Editing an antibody Fv against a Pseudoalteromonas protein

The target is the antitoxin Xre/MbcA/ParS-like toxin-binding domain-containing protein from Pseudoalteromonas.

Target sequence: MSNSTFQLDFLYIVTNGKLSKYSSPLEEINYVEKGVNTEVLEAISKLLKWELGLVANIIGVKKSSLLRKSTKLLNKKVSENAIEITKLSEFGLNYFGNIDNWNHWLNTPNLNFEGQPPLRVIDKIRGRELIRGVIHRLKYGYTA

Starting heavy and light chains, each numbered sequentially: VH: QVQLQESGAEVMKPGASVKISCKATGYNIKTFDIEWMKQRPGGGLEYIGEIDPYDDNTYYNEKFKGKATFTADTSSNTAYMQLSSLTSEDSAVYYCARGGVGLDYWGQGTTLTVSS VL: DIELTQSPATLSVTPGDSVSLSCRASQSVEYNLHWYQQKSHEPPRLLIKYASQLESGIPSRFSGSGSGTDFTLSINSVETEDFGMYFCGQDDRAPVTFGGGTKLEIK

Predicted structure:
């Protein structure tokens, strides 16, 4: 397994230092309980080179709500999704090498996803599990 | 099963106020916005506005500012819309709906008739 | 406010026909366009969200496409249960707005 654990810390970047990849599960839970600030979503958008509308759709909040309030704290469900998308994307970056390769893979139709791009399922817990599993199998030359 | 149950039909006199309830079952209203729509007979849908029951943040369509007021009671899992200074133009069916990306669950509608 | 213009106003078809309904926005809403069905005496029902994402429980004969200002709802092989009103709605920016609707009726 190639070791690339010294990559960018996505949680640290998008949360302006409130979390990091070294944060405990309880620290993440406490942060989510307080609510993720809408500014985190803008940071995710910039970090991943995703339009804000795509970020909003994936985490389950409408874009008009984000544009209306710049300092709104997001509810727990949406806040968890934002953190999980960030963590998954760091995992993807570590395998694919850079954001452009990660985005390319996400947007490319894939047999492991019934001919759809992996991005089509990234908004679902089961879809993110599938994405992690496919990447894990790619690392070890294992295909399902 | 997610369900939104609105209060029953109302017949009101001009100048009165009415409060329509929207009780959610199957989920906690803190997790989604509640949006309100108006539909006149044979007409399209008009967005009145929304409330986020998580922090009581509200937004009102300019057309309905001063007409509609939204509140939420998270302990009863119920959202409310009050319409004031009723006129015949307020006669319509009113819907609440759960908002995230798109409006995935709608109340059954509350028919309001304002007659002199 | 973003205006959504739906066309045609009425489609008369026979069950088994395939149809396309159009929604045009006055300015770009990117992919933040949703499709709803409303049958007589019922509330609207979400069919498609984010331009093309089929909502859970909606038959696969429904599909959506488009982005920006031009959107299409397609129904392959219309069934008798599909007759009713169809609305598009956008939430790219406030206020949320809806199209005037397309009535799908039996010929």
């Amino acid at each position: 397994m190639s070791n690339s654990t010294f990559q960018l810390d996505f949680l640290y970047i998008v949360t302006n230092g409130k979390l990091s990849k070294y944060s405990s599960p309880l620290e993440e839970i406490n942060y989510v309980e307080k609510g993720v600030n809408t500014e985190v979503l803008e940071a995710i958008s910039k970090l991943l080179k995703w339009e804000l509308g795509l970020v909003a759709n994936i985490i389950g909040v409408k874009k008009s709500s984000l544009l209306r309030k710049s300092t709104k704290l997001l509810n727990k469900k949406v806040s968890e999704n934002a953190i999980e998308i960030t963590k998954l994307s760091e995992f993807g970056l570590n395998y694919f090498g850079n954001i452009d390769n990660w985005n390319h893979w996400l947007n490319t139709p894939n047999l492991n996803f019934e001919g759809q791009p992996p991005l089509r399922v990234i908004d679902k817990i089961r879809g993110r599990e599938l994405i992690r599993g496919v990447i894990h199998r790619l690392k070890y030359g294992y295909t399902a | 099963q997610v369900q939104l149950q609105e209060s029953g039909a109302e017949v009101m006199k001009p100048g009165a106020s009415v409060k329509i309830s929207c009780k959610a079952t199957g989920y906690n209203i803190k997790t989604f916005d509640i949006e309100w729509m108006k539909q006149r007979p044979g007409g399209g849908l008009e967005y009145i506005g929304e409330i986020d029951p998580y922090d009581d943040n509200t937004y009102y369509n300019e057309k309905f500012k001063g007409k509609a007021t939204f509140t939420a009671d998270t302990s009863s899992n119920t959202a409310y819309m009050q319409l004031s200074s009723l006129t015949s133009e307020d006669s319509a069916v009113y819907y609440c709906a759960r908002g995230g990306v798109g409006l995935d669950y709608w109340g059954q509608g509350t028919t309001l008739t304002v007659s002199s | 406010d973003i205006e959504l213009t739906q066309s045609p106003a009425t489609l008369s078809v026979t069950p088994g026909d395939s149809v396309s309904l159009s929604c045009r926005a006055s300015q770009s809403v990117e992919y933040n366009l949703h499709w709803y069905q409303q049958k007589s005496h019922e509330p609207p029902r979400l069919l498609i969200k984010y331009a093309s994402q089929l909502e859970s429980g909606i038959p696969s004969r429904f599909s959506g496409s488009g982005s920006g200002t031009d959107f299409t709802l397609s129904i392959n092989s219309v069934e008798t249960e599909d007759f009713g009103m169809y609305f598009c709605g956008q939430d790219d920016r406030a206020p949320v707005t809806f199209g005037g609707g397309t009535k799908l009726e039996i010929k």

Every structure and binding effect described here is a computed prediction, not a measurement.

Round 1. What happens on changing heavy Asn28 to Asp in CDR-H1?

Result: Predicted affinity is essentially unchanged. Neither side chain holds a steady contact with the target, so the added charge probably has no partner. The starting design remains the incumbent, the best design so far and the base for the next edit.

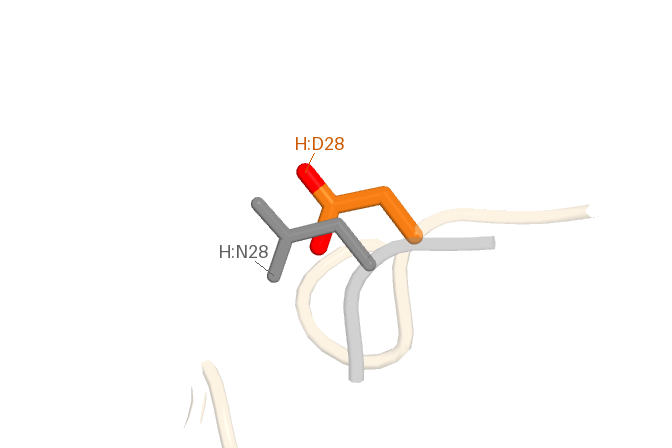
Heavy Asn28 to Asp, with the old side chain gray and the new one orange; target residues, blue in close-ups, are too distant to appear here. Only one of the repeated predictions is pictured each time, with dashes for its possible hydrogen bonds; the text goes by what most predictions agree on, which may be fewer bonds.

Round 2. How does the design respond to heavy Thr31 to Gly in CDR-H1 with heavy Tyr54 to Lys in CDR-H2?

Result: Predicted affinity decreases sharply, and no reliable binding arrangement emerges. In the incumbent, target Asn75 hydrogen-bonds to the heavy Thr31 backbone and rests against heavy Tyr54. Glycine may loosen its loop, while lysine brings positive charge toward a lysine-rich surface, but their effects cannot be separated. Both are dropped.

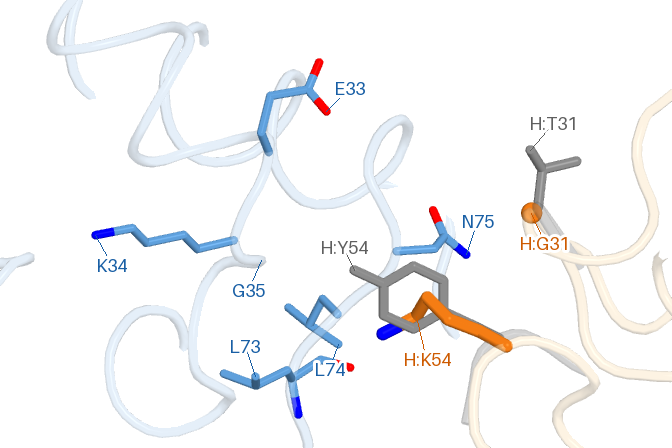
Heavy Thr31 to Gly and Tyr54 to Lys, overlaid on the earlier pose near target Lys34, Leu74 and Asn75.

Round 3. What about heavy Thr31 to Asp alone?

Result: This edit is predicted to stabilize the complex. The backbone hydrogen bond to target Asn75 survives, and the aspartate also lies against target Lys77. A negative side chain plausibly suits that positive neighbor, although no salt bridge appears. Heavy Asp31 joins the incumbent.

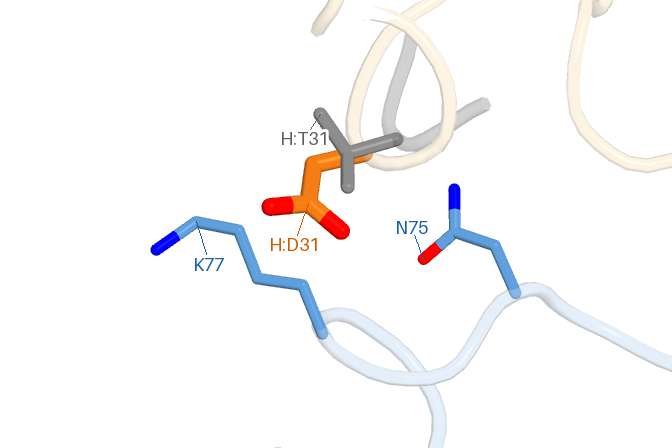
Heavy Thr31 to Asp, with target Asn75 and Lys77.

Round 4. What follows from heavy Tyr59 to Phe in CDR-H2 plus light Asp91 to His in CDR-L3?

Result: The pair is predicted to destabilize the complex greatly and is discarded. Heavy Phe59 still leans on target Arg68. Light His91 keeps the contact with target Lys62 and the backbone-to-backbone bond with target Ser64, but another hydrogen bond to that serine disappears. Replacing an acid with a bulkier ring beside a lysine may be costly, though neither edit is tested alone.

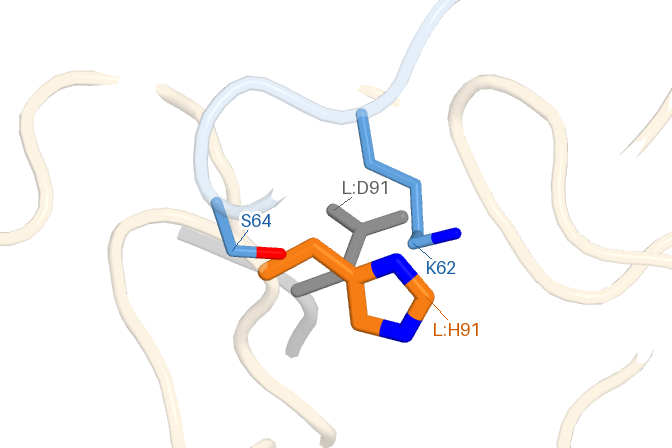
Light Asp91 to His, with target Lys62 and Ser64.

Round 5. What is the effect of heavy Phe32 to Tyr in CDR-H1?

Result: Predicted affinity stays about level. Either ring sits against target Lys77, and the added hydroxyl finds no new partner. The incumbent keeps phenylalanine.

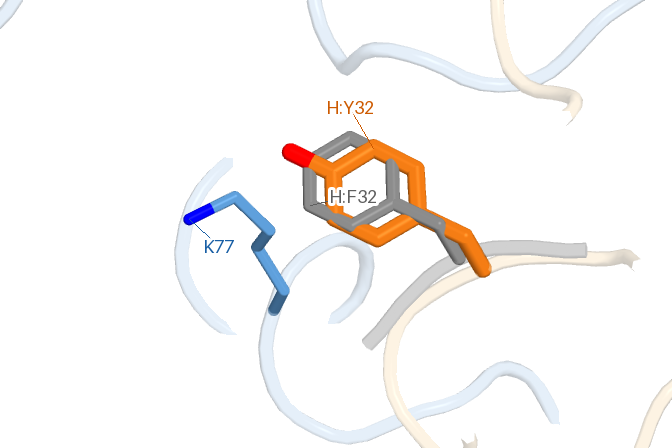
Heavy Phe32 to Tyr, beside target Lys77.

Round 6. How does heavy Glu35 to Lys in CDR-H1 fare?

Result: Predicted affinity decreases steeply, and the variant cannot be placed on the target with confidence. The glutamate forms a salt bridge with target Lys62, so reversing its charge probably turns attraction into repulsion. Heavy Glu35 stays.

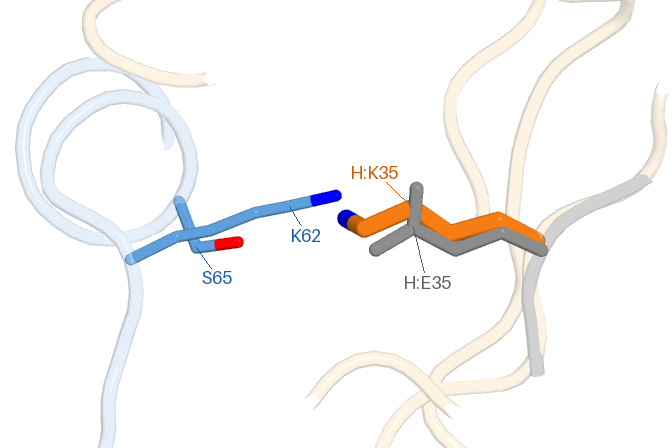
Heavy Glu35 to Lys, overlaid on the earlier pose near target Lys62 and Ser65.

Round 7. What does heavy Val101 to Gln do in CDR-H3?

Result: It is predicted to destabilize the complex severely, leaving the binding geometry uncertain. The compact valine fits against target Asn57 and Gly60, and glutamine may be too long for that space. The incumbent stands.

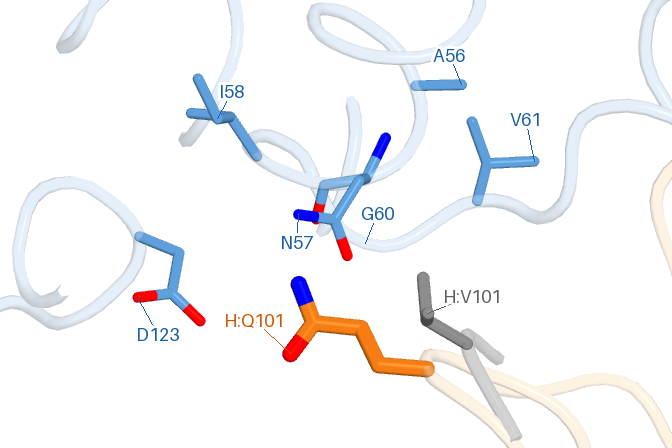
Heavy Val101 to Gln, superimposed on the earlier pose with target Asn57, Gly60 and Val61.

Round 8. What comes of light Glu30 to Phe in CDR-L1 together with light Asp92 to Asn in CDR-L3?

Result: There is a large decrease in predicted affinity, with no dependable model of the complex. Both original acids form salt bridges with target Lys63, and both replacements are neutral. Depriving that lysine of its partners is a likely cause, although each edit's share is unknown. Neither is kept.

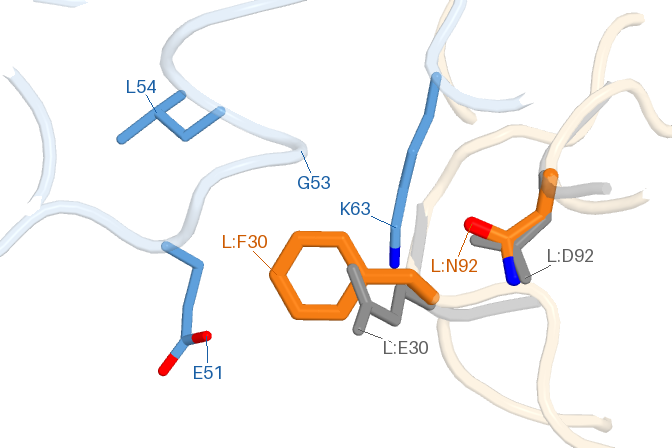
Light Glu30 to Phe and Asp92 to Asn, overlaid on the earlier pose near target Glu51, Leu54 and Lys63.

Round 9. How do heavy Tyr54 to Phe and heavy Asn57 to Asp, both in CDR-H2, affect the design?

Result: Predicted affinity increases. Without its hydroxyl, the ring at heavy 54 touches target Leu74 as well as Asn75. Heavy Asn57 hydrogen-bonds to target Arg68 and rests on Lys69, whereas the similarly shaped aspartate forms salt bridges with both. A salt bridge from heavy Asp33 to target Lys62 also appears. Nonpolar packing and charge pairing may each contribute, and both edits enter the incumbent.

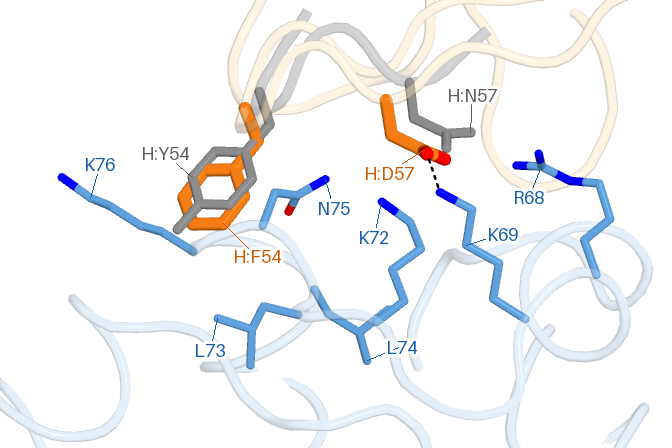
Heavy Tyr54 to Phe and Asn57 to Asp, with target Arg68, Lys69, Leu74 and Asn75.

Round 10. What happens with heavy Lys30 to Thr in CDR-H1?

Result: Predicted affinity hardly moves. Either residue only grazes target Asn75. Extra packing appears elsewhere, including heavy Phe54 against target Gly35 and Lys76, without an evident benefit. The edit is left out.

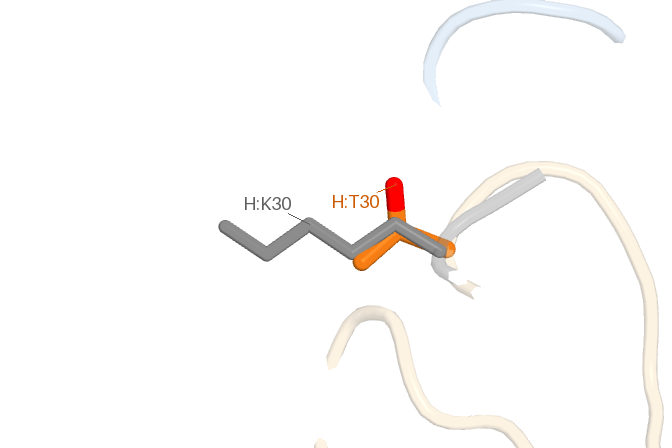
Heavy Lys30 to Thr, with no target residue near enough to show.

Round 11. What is the outcome of light Ala94 to Asp in CDR-L3?

Result: The edit is predicted to stabilize the complex and is carried forward. Alanine merely brushes target Ser64 and Arg68, while aspartate packs against Arg68 and forms a salt bridge with it. Heavy Tyr47 gains a hydrogen bond to the same arginine. These gains apparently outweigh the loss of the bridges from heavy Asp57 to target Arg68 and heavy Asp33 to target Lys62, and of the heavy Gly100 backbone bond to that lysine.

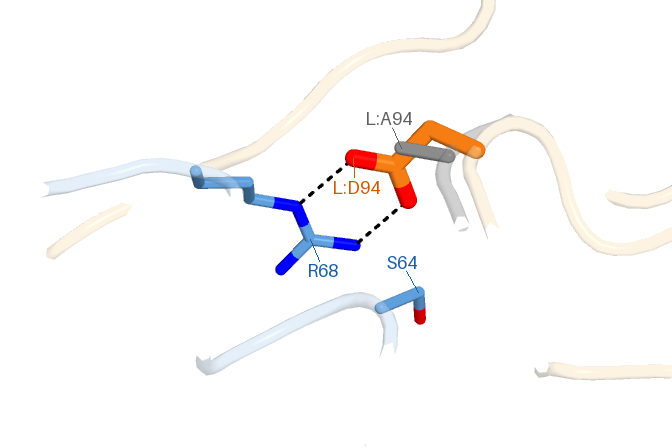
Light Ala94 to Asp, with target Ser64 and Arg68.

Round 12. How about heavy Phe54 to Leu with heavy Asp55 to Glu in CDR-H2?

Result: Predicted affinity decreases. In the incumbent, heavy Phe54 lies along target Leu73, Leu74 and Asn75, and heavy Asp55 forms a salt bridge with target Lys72. Neither replacement makes a lasting contact, and heavy Asp31 and Asp57 lose their links to target Lys77 and Lys69, respectively. Since the edits preserve hydrophobicity and charge, shape seems to matter at one or both positions. The pair is rejected.

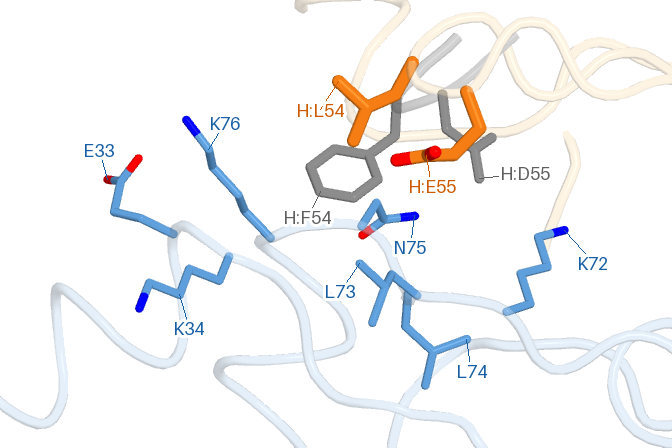
Heavy Phe54 to Leu and Asp55 to Glu, with target Lys72, Leu73, Leu74 and Asn75.

Round 13. What does heavy Asp31 to Pro do?

Result: Proline is predicted to destabilize the complex. It retains the backbone hydrogen bond to target Asn75 and packs against that residue, but gives up target Lys77. Farther away, some heavy-chain contacts with target Arg68 and Lys69 vanish. The missing charge or a stiffer loop could be responsible. Heavy Asp31 remains.

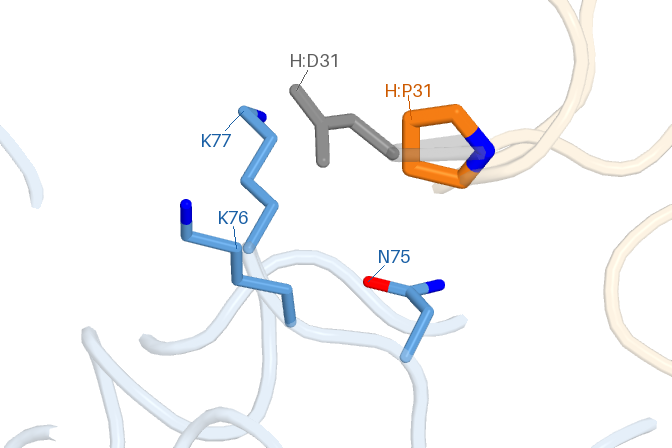
Heavy Asp31 to Pro, with target Asn75, Lys76 and Lys77.

Round 14. What follows from heavy Glu50 to Tyr in CDR-H2 and light Tyr50 to His in CDR-L2?

Result: Predicted affinity decreases greatly. Heavy Glu50 forms salt bridges with target Lys62 and Arg68 and a hydrogen bond to Ser65, whereas tyrosine only packs against and hydrogen-bonds to Arg68. Light His50 hydrogen-bonds to target Asn57 but loses the tyrosine's packing with target Gly53 and Leu54 and its bond to the Leu54 backbone. Either set of losses could explain the outcome, despite new hydrogen bonds elsewhere. The incumbent is retained.

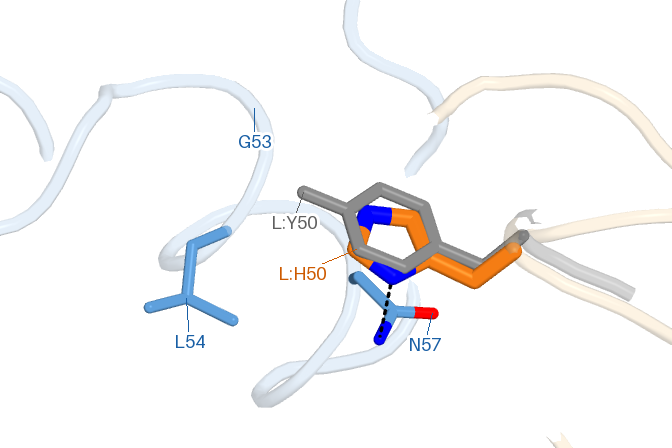
Light Tyr50 to His, with target Gly53, Leu54 and Asn57.

Round 15. How does heavy Lys30 to Thr fare now that light Asp94 is present?

Result: Again, predicted affinity is about the same. Both side chains only skim target Asn75, which suggests a peripheral position. The lysine stays.

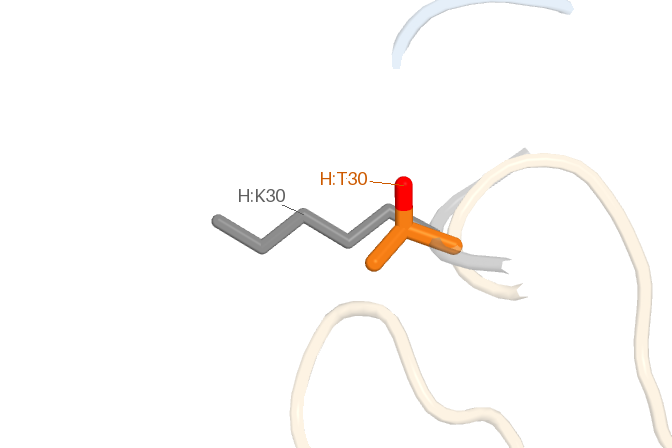
Heavy Lys30 to Thr, with no target residue within drawing range.

Round 16. What happens when heavy Phe32 to Tyr accompanies heavy Asp55 to Glu?

Result: The predicted stability of the complex is little changed, and neither edit is adopted. The ring still meets target Lys77, while the longer acid exchanges a salt bridge with target Lys72 for packing against Leu73. Tolerance of glutamate here points to heavy Phe54 to Leu as the likelier cause of the decrease in round 12.

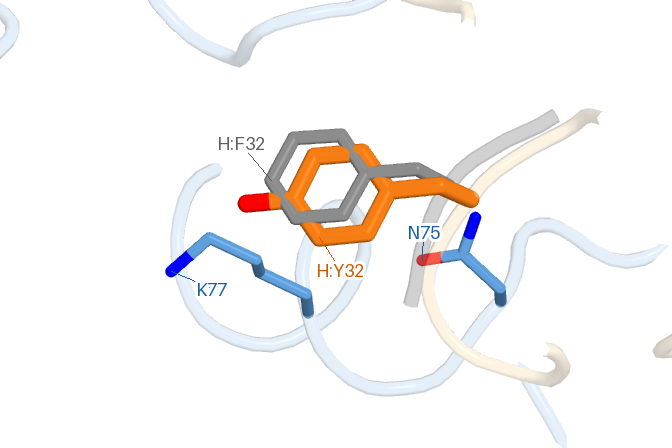
Heavy Phe32 to Tyr, with target Asn75 and Lys77.

Round 17. What is the effect of heavy Phe32 to Tyr with heavy Val101 to Asn?

Result: Predicted affinity increases, and this variant becomes the incumbent. Heavy Tyr32 keeps the contact with target Lys77. Heavy Asn101 gives up valine's contact with target Gly60, stays against target Asn57, and adds hydrogen bonds to that residue and the target Val61 backbone. Light Gln53 also bonds to target Asn57, and light Val96 meets target Lys62. Because the tyrosine makes little difference in rounds 5 and 16, asparagine is the likelier contributor, though it is not tested alone. One methylene shorter than glutamine, it may fit an amide where round 7 cannot.

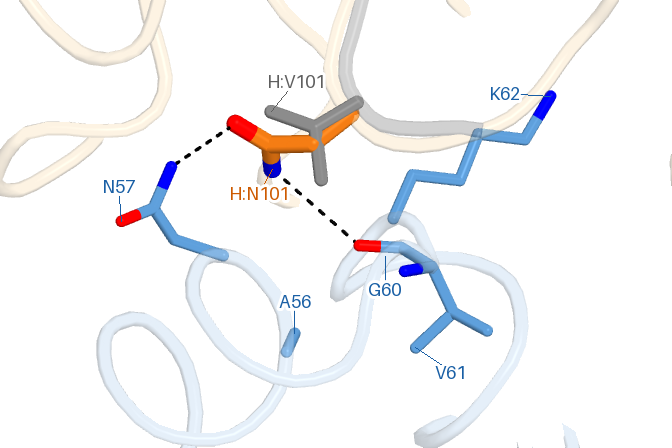
Heavy Val101 to Asn, with target Asn57, Gly60 and Val61.

This incumbent is the best design overall, with a large increase in predicted affinity over the start. It carries heavy Thr31 to Asp, Phe32 to Tyr, Tyr54 to Phe, Asn57 to Asp and Val101 to Asn, plus light Ala94 to Asp.

Final sequences: VH: QVQLQESGAEVMKPGASVKISCKATGYNIKDYDIEWMKQRPGGGLEYIGEIDPFDDDTYYNEKFKGKATFTADTSSNTAYMQLSSLTSEDSAVYYCARGGNGLDYWGQGTTLTVSS VL: DIELTQSPATLSVTPGDSVSLSCRASQSVEYNLHWYQQKSHEPPRLLIKYASQLESGIPSRFSGSGSGTDFTLSINSVETEDFGMYFCGQDDRDPVTFGGGTKLEIK

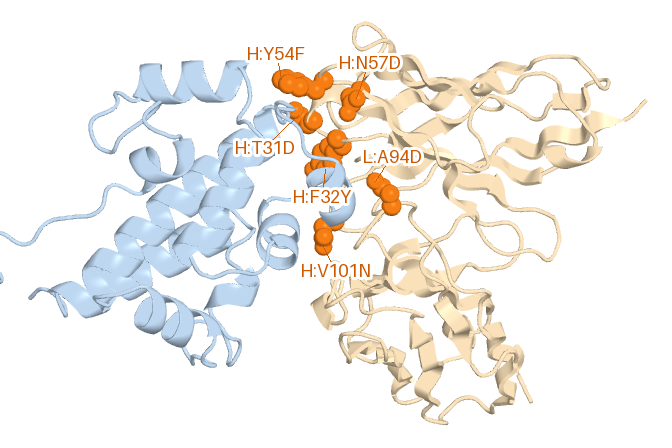
The whole final complex, with the target pale blue, the binder pale orange and side chains that differ from the start as orange spheres.

Against this target, the predictions chiefly favor acids facing its lysines and arginine. Heavy Glu35 and Glu50 pair with target Lys62, light Glu30 and Asp92 with target Lys63, heavy Glu50 and light Asp94 with target Arg68, and heavy Asp52 and Asp55 with target Lys72. Light Asp91 sits against target Lys62 and Ser64, and heavy Asp31 against target Lys77. Heavy Asp57 is less certain, since it arrives with another edit and its salt bridges do not persist.

Around these charges, the predictions favor aromatic rings: heavy Phe54 on target Leu74 and Asn75, and light Tyr50 on the target helix at Gly53, Leu54 and Asn57. Heavy 32 accepts Phe or Tyr, while heavy 101 appears to need a compact side chain, preferably one able to hydrogen-bond. The edits tried at heavy 28 and 30 matter little.

The predictions disfavor lysine at heavy 35, glutamine at heavy 101 and proline at heavy 31. On the weaker evidence of paired edits, they also argue against removing the ring at heavy 54 or neutralizing the acids around target Lys62 and Lys63.